Nanobody swaps against a DUF3168 domain-containing protein

The site on this target, a DUF3168 domain-containing protein from Alphaproteobacteria, mixes leucines, valines and prolines with charged side chains and polar backbone. A binder has to cover the greasy parts while making up for the water it strips from the polar ones. Every structure and binding outcome here comes from prediction, and none from measurement.

Target sequence: MSTHSQLALRGALFSRLAADATLTDLVGAGRIFDAPPRGQAFPFLVLETLGARPLLNLPEEGLVHDLRLAALSRKASRDEALAIIQRASVLLMEPDLHLSGHRLVGLQVSEMSSRLLRDGRTFRAELSLRVVTEPDA

Starting nanobody: QVQLQESGGGLVQAGGSLRLSCAASERPVSDLIMGWYRQAPGKEREFVATIAWNGNTYYADSVKGRFTISRDNAKNTVYLQMNSLKPEDTAVYYCAALDLSAPELRDYWGQGTQVTVSS

Numbering runs sequentially along each chain and follows no antibody scheme. All swaps are in the binder. Each mutant is built on and compared with the reference, the best design so far, which at first is the starting nanobody.

1. Applied to this binder, aspartate 107 to alanine in CDR3 is predicted to be highly beneficial for binding. The starting nanobody has no reliable placement on the target. Now Ala107 lies against target Asn57 and Leu58, and its backbone hydrogen-bonds to Asn57 and the backbone of target Leu56. Removing a charge that is costly to bury probably lets CDR3 settle against this leucine-rich loop. The mutant becomes the reference.

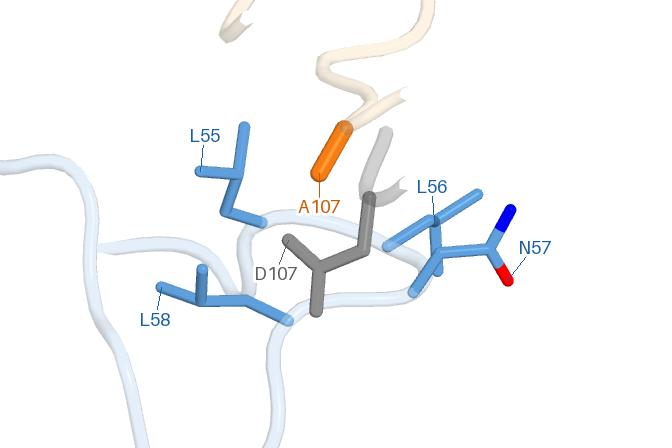
Aspartate 107 (gray) to alanine (orange), with target Leu55, Leu56, Asn57 and Leu58 in blue. Dashes in these pictures mark polar contacts in a single prediction; the discussion ignores those that don't recur across predictions.

2. The predicted effect of asparagine 56 to methionine, leucine 105 to phenylalanine and alanine 107 to valine is neutral. In CDR2, Met56 touches target Met93 but loses the hydrogen bond to its backbone. In CDR3, Phe105 adds target Arg130, while Val107 keeps its backbone bonds and reaches target Leu55. Gains and losses may cancel, and the reference stays.

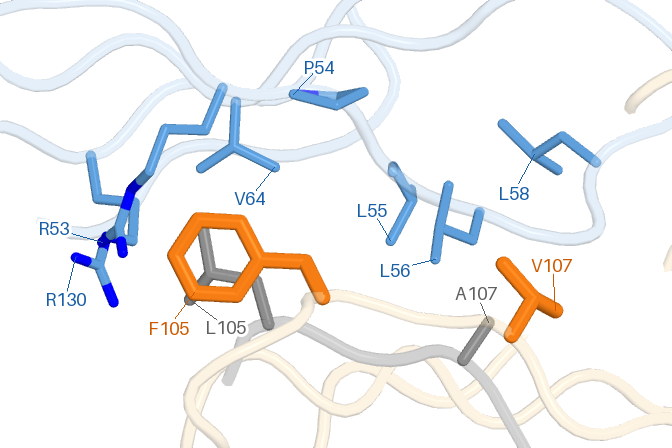
Leucine 105 to phenylalanine and alanine 107 to valine, near target Leu55, Leu58 and Arg130.

3. On changing threonine 57 to valine, predicted affinity stays put. This CDR2 threonine only grazes target Pro95, and valine finds no lasting partner, so little seems at stake. The swap is dropped.

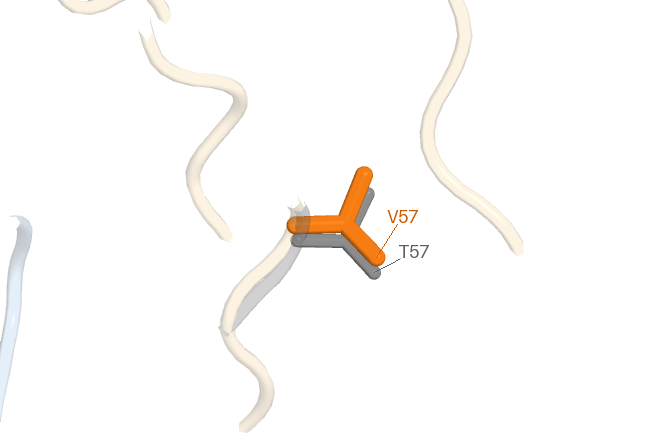
Threonine 57 to valine, with no target residue near enough to draw.

4. With asparagine 56 to phenylalanine and leucine 105 to tryptophan in place, modelled binding falls. Phe56 spreads over target Met93, Glu94 and Pro95 without the old hydrogen bond. Trp105 leaves target Leu55 and meets Asp66 and Arg130. Exchanging a nonpolar neighbour for charged ones may hurt, though neither swap is isolated. Both are discarded.

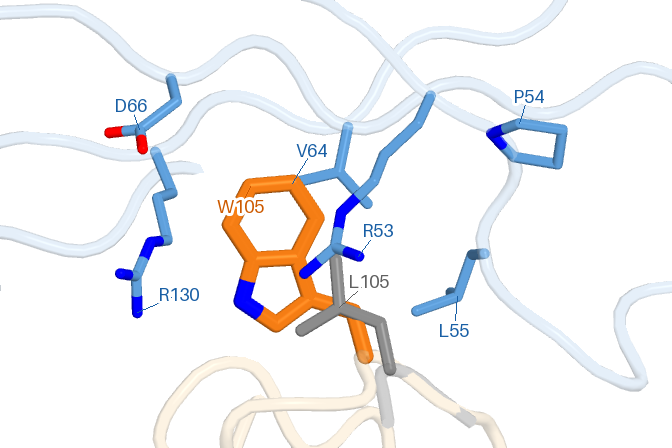
Leucine 105 to tryptophan, among target Arg53, Val64, Asp66 and Arg130.

5. Together, alanine 52 to valine and leucine 98 to valine are predicted to be detrimental to binding. In CDR2, Val52 adds a faint contact with target Gly106 to the one with Leu107. In CDR3, Val98 still meets target Leu55. These small differences do not explain the loss, and the reference stands.

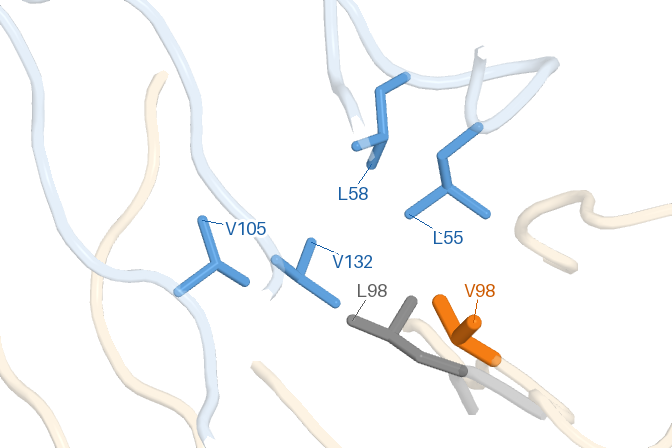
Leucine 98 to valine, with target Leu55, Leu58, Val105 and Val132.

6. The computed effect of alanine 107 to methionine, judged against the reference, is a large reduction in binding. The backbone bonds survive, but residue 107 loses target Leu58 and framework Tyr37 loses target Pro59. New contacts, including binder Arg106 with target Asn57, do not compensate. Since valine is tolerated in mutant 2, the longer methionine probably outgrows the space. Alanine stays.

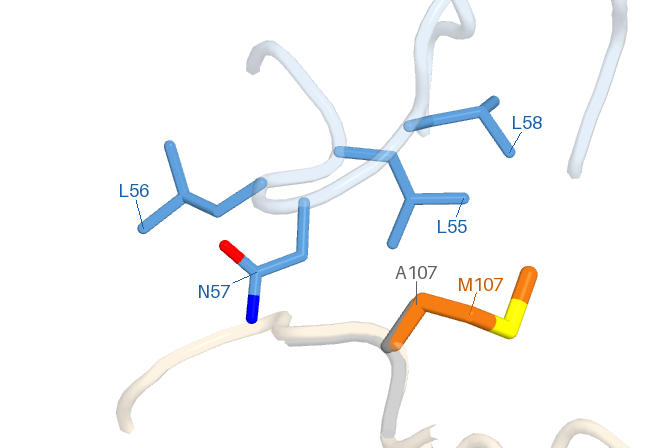
Alanine 107 to methionine, beside target Leu55 through Leu58.

7. Given isoleucine 33 to tyrosine, asparagine 54 to arginine and leucine 105 to phenylalanine, affinity is expected to decrease sharply. In the reference, Ile33 in CDR1 rests on target Gly106 and Asn54 in CDR2 brushes target Met93. The mutant cannot be placed with confidence and is set aside. Phe105 is tolerated in mutant 2, so suspicion falls on the bulk of Tyr33 or the charge of Arg54.

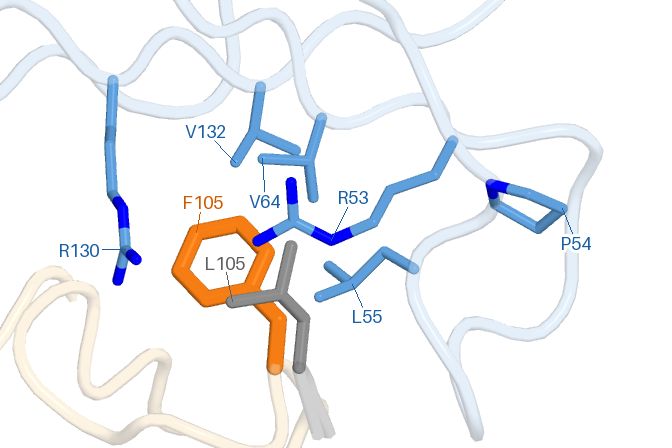
Leucine 105 to phenylalanine, with target Arg53, Leu55, Val64 and Arg130.

8. With aspartate 31 to glutamine, leucine 100 to asparagine and glutamate 104 to threonine in place, predicted binding falls. Binder positions 31 and 104 make marginal contact at most. In CDR3, Leu100 nestles among target Val64, Gln108, Arg130 and Val132, whereas Asn100 keeps the backbone bond to Arg130 but loses Gln108 and Val132. A polar amide probably fills this spot poorly. None is kept.

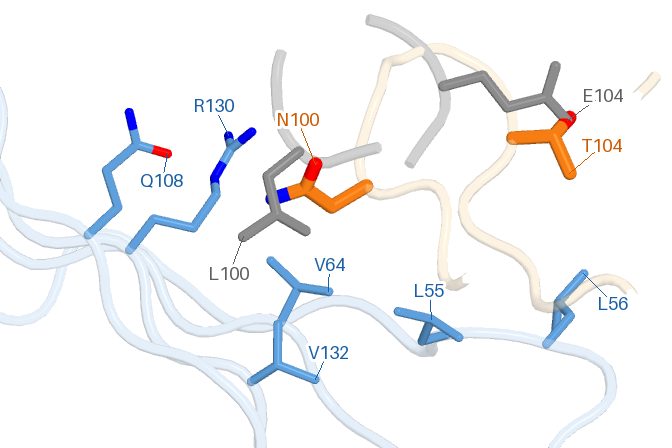
Leucine 100 to asparagine and glutamate 104 to threonine, near target Leu56, Val64, Arg130 and Val132.

9. Applied to the reference, alanine 52 to asparagine and leucine 105 to alanine are predicted to benefit binding. Where Ala52 only skims target Leu107, Asn52 hydrogen-bonds to its backbone. Ala105 gives up target Arg53 and Leu55 but holds its backbone pairing with target Leu56, and the backbones of binder Ala102 and Pro103 now bond to target Arg130. The smaller side chain may let CDR3 resettle, though the credit cannot be divided. This is the new reference.

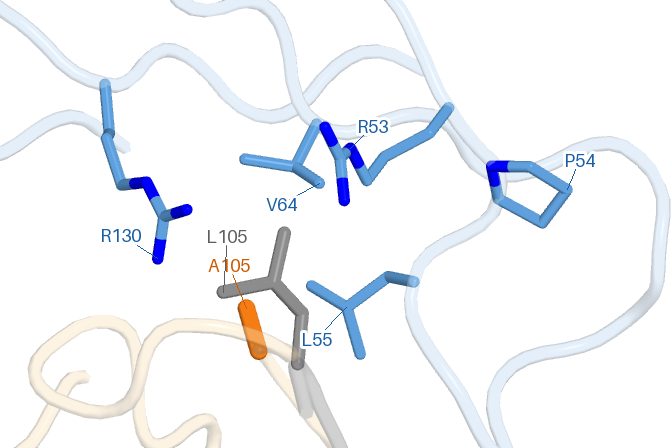
Leucine 105 to alanine, with target Arg53, Leu55, Val64 and Arg130.

10. The modelled effect of leucine 98 to tyrosine, alanine 105 to valine and arginine 106 to threonine is a large reduction in binding. Tyr98 and Val105 both press against target Leu55, and Thr106 adds a hydrogen bond to the target Leu56 backbone. However, binder Ala107 loses target Leu58, which may signal a displaced CDR3. The reference is unchanged.

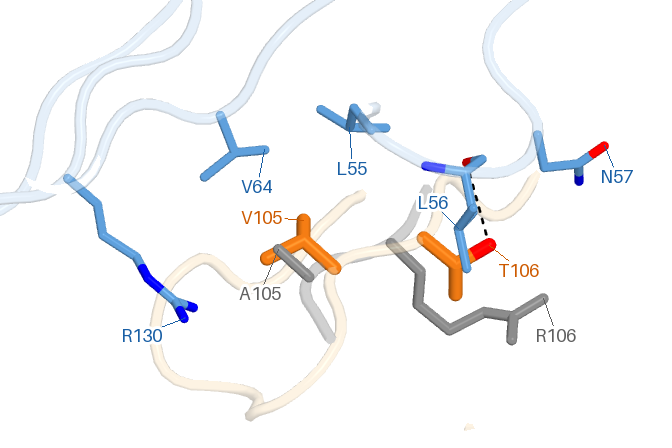
Alanine 105 to valine and arginine 106 to threonine, beside target Leu55, Leu56 and Val64.

11. In the event of leucine 98 to tyrosine, proline 103 to valine and arginine 106 to serine, predicted affinity drops steeply. Tyr98 bears on target Leu55, Leu58, Val105 and Val132, which leucine touches lightly. Val103 keeps the backbone bond to target Arg130, but Ser106 only grazes target Leu56. Framework Tyr37 and Phe47 lose target Leu58 and Val105, respectively. Tyr98, shared with mutant 10, may wedge the surfaces apart, but both mutants also lack Arg106. These swaps are dropped.

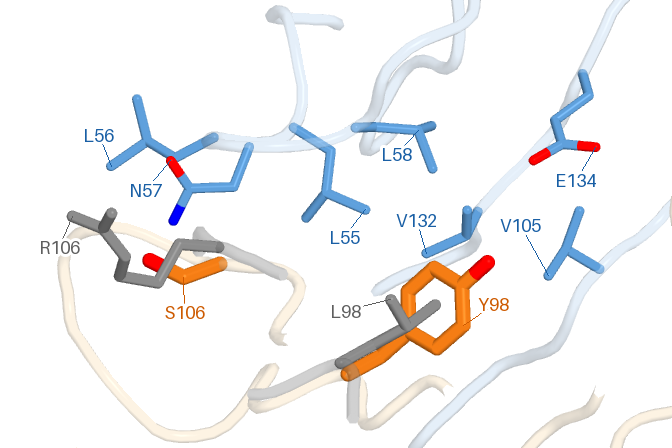
Leucine 98 to tyrosine and arginine 106 to serine, with target Leu55, Leu56, Leu58 and Val132.

12. With asparagine 56 changed to tyrosine, computed binding stays level. The ring lies across target Met93, Glu94 and Pro95, apparently a fair trade for the hydrogen bond to the Met93 backbone. The reference keeps asparagine.

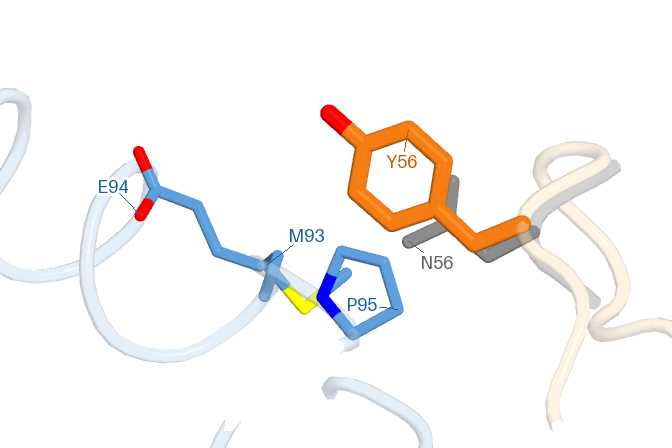
Asparagine 56 to tyrosine, next to target Met93, Glu94 and Pro95.

13. Isoleucine 33 to leucine is predicted to be neutral for binding. Both isomers cover target Gly106, which has no side chain and seems to accept either shape. Binder Trp53 gains target Val109 without evident benefit, and isoleucine stays.

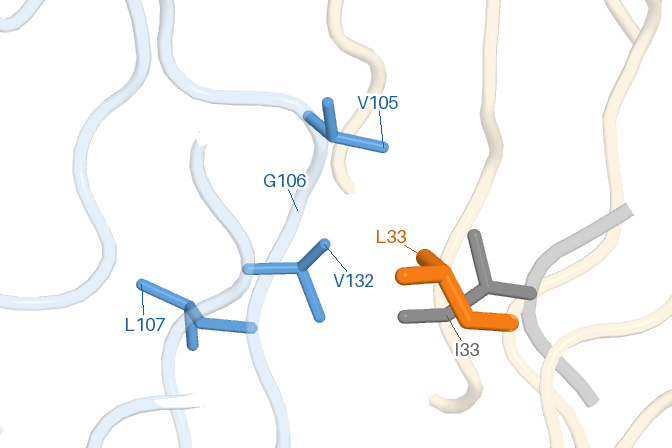
Isoleucine 33 to leucine, near target Val105, Gly106 and Leu107.

14. Judged against the reference, the predicted effect of asparagine 54 to leucine and proline 103 to lysine is neutral. Leu54 sits more firmly on target Met93, and binder Tyr37 regains target Pro59. Meanwhile, binder residues 102 and 103 lose their backbone bonds to target Arg130, and binder Asn56 loses its bond to Met93. Added packing may offset the lost hydrogen bonds. Neither swap is retained.

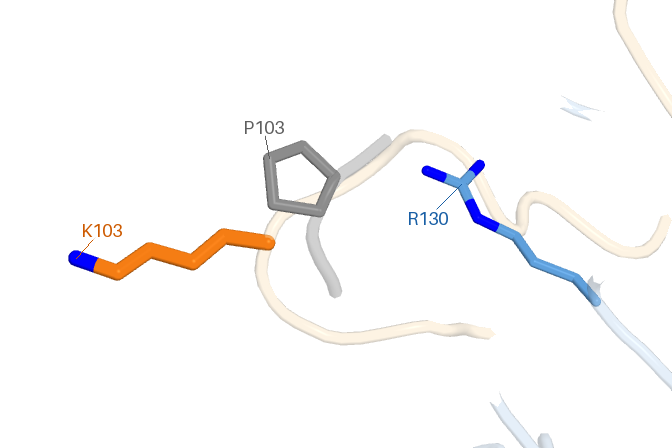
Proline 103 to lysine, with target Arg130.

15. Given isoleucine 33 to leucine and arginine 106 to tyrosine, affinity is expected to stay put. Leu33 behaves as in mutant 13. Tyr106 keeps contact with target Leu56 and adds Asn57, suggesting that a ring can stand in for arginine's long chain and that the charge is dispensable. The reference holds.

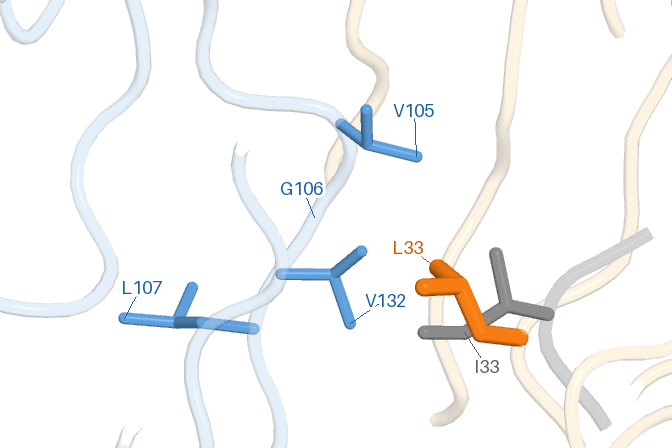
Isoleucine 33 to leucine, with target Gly106, Leu107 and Val132.

16. With threonine 50 to isoleucine, asparagine 54 to isoleucine and leucine 98 to asparagine in place, predicted binding falls a long way. No dependable bound arrangement remains. Isoleucine cannot supply the hydrogen bond from Thr50 in CDR2 to the target Val105 backbone, and Asn98 would face target leucines and valines. Either seems a likelier cause than Ile54, since leucine is tolerated there in mutant 14. All are discarded.

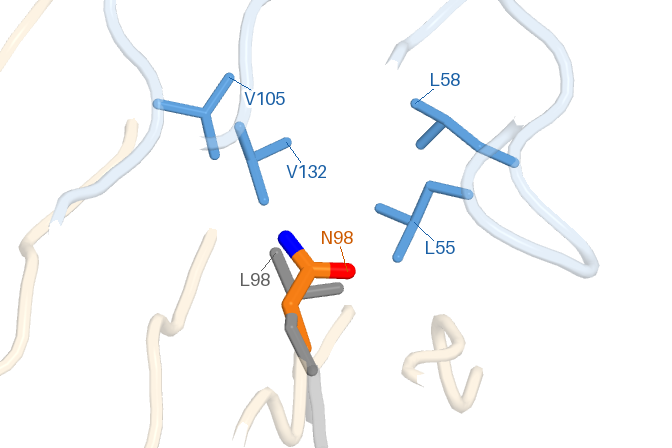
Leucine 98 to asparagine, with target Leu55, Leu58, Val105 and Val132.

17. Applied to this binder, aspartate 31 to glutamate is predicted to be neutral. Either acid in CDR1 makes only glancing contact with target Gln108, so the extra length seems to buy nothing. Aspartate stays.

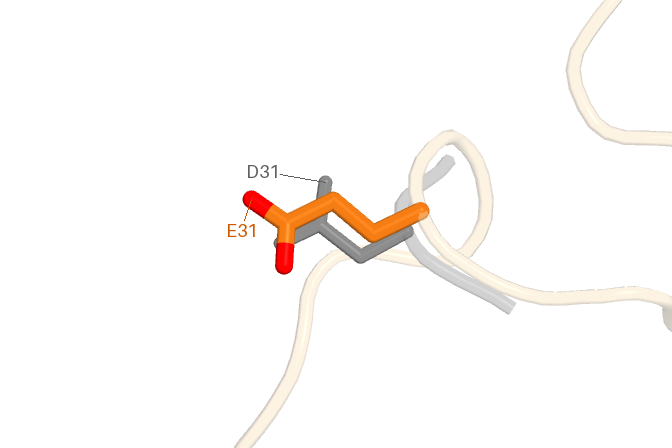
Aspartate 31 to glutamate, with no target residue within drawing range.

18. The computed effect of tryptophan 53 to threonine, tyrosine 58 to phenylalanine and alanine 102 to glutamine is an improvement in binding. In CDR2, Thr53 loosens the contact with target Gln108, while Phe58 keeps target Pro95 and Leu104 and adds Val105 and Leu107. Gln102 preserves the backbone bond to target Arg130. Losing the hydroxyl may seat the ring better on this nonpolar patch, but that swap is not tested alone. The mutant becomes the reference.

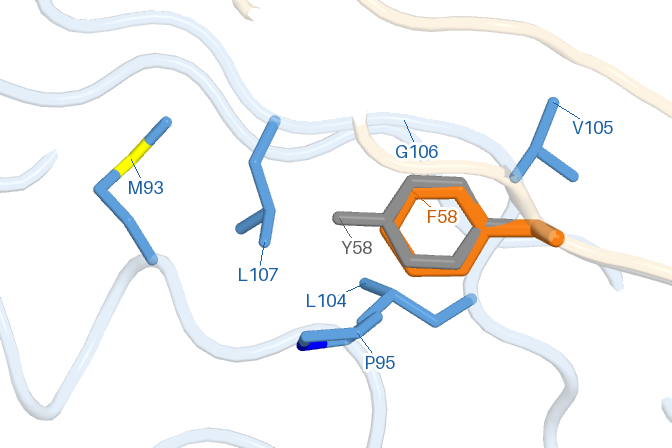
Tyrosine 58 to phenylalanine, among target Pro95, Leu104, Val105 and Leu107.

Mutant 18 is the best design overall, carrying Asn52, Thr53, Phe58, Gln102, Ala105 and Ala107. Its interface is modelled with confidence, and it is predicted to bind far better than the start.

Final sequence: QVQLQESGGGLVQAGGSLRLSCAASERPVSDLIMGWYRQAPGKEREFVATINTNGNTFYADSVKGRFTISRDNAKNTVYLQMNSLKPEDTAVYYCAALDLSQPEARAYWGQGTQVTVSS

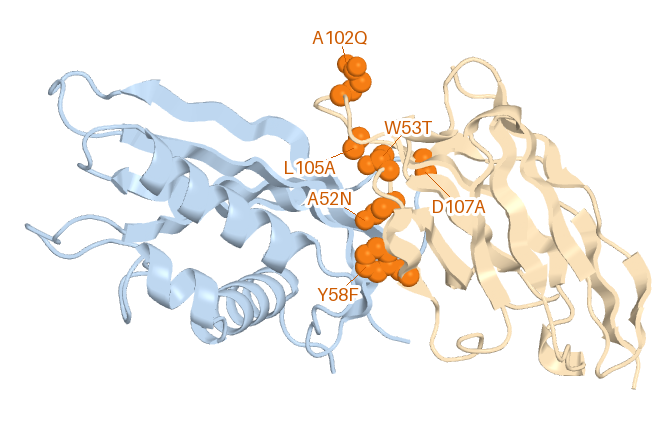
The whole final complex, with the target pale blue, the binder pale orange and side chains that differ from the start as orange spheres.

The predictions favor a binder that hydrogen-bonds to this target's backbone and covers the nonpolar side chains nearby. In CDR3, the backbones of residues 105 and 107 pair with target Leu56, and the clearest preference is for a small, uncharged side chain at binder position 107. Leucine appears to suit binder positions 98 and 100, a long or aromatic side chain suits 106, and the loop's backbone engages target Arg130.

In CDR2, the favored design places short polar side chains, Thr50 and Asn52, against the backbone of target Val105 and Leu107, with the nonpolar ring of binder Phe58 alongside. Framework Tyr37 and Trp109 cover target Leu58. Binder positions 31, 56 and 57 tolerate the single swaps tried, as does 33.

The predictions argue against aspartate or methionine at binder position 107. Less certainly, because the evidence comes from combined swaps, they also argue against replacing Leu98, putting a polar residue at 100, or removing the hydroxyl at 50.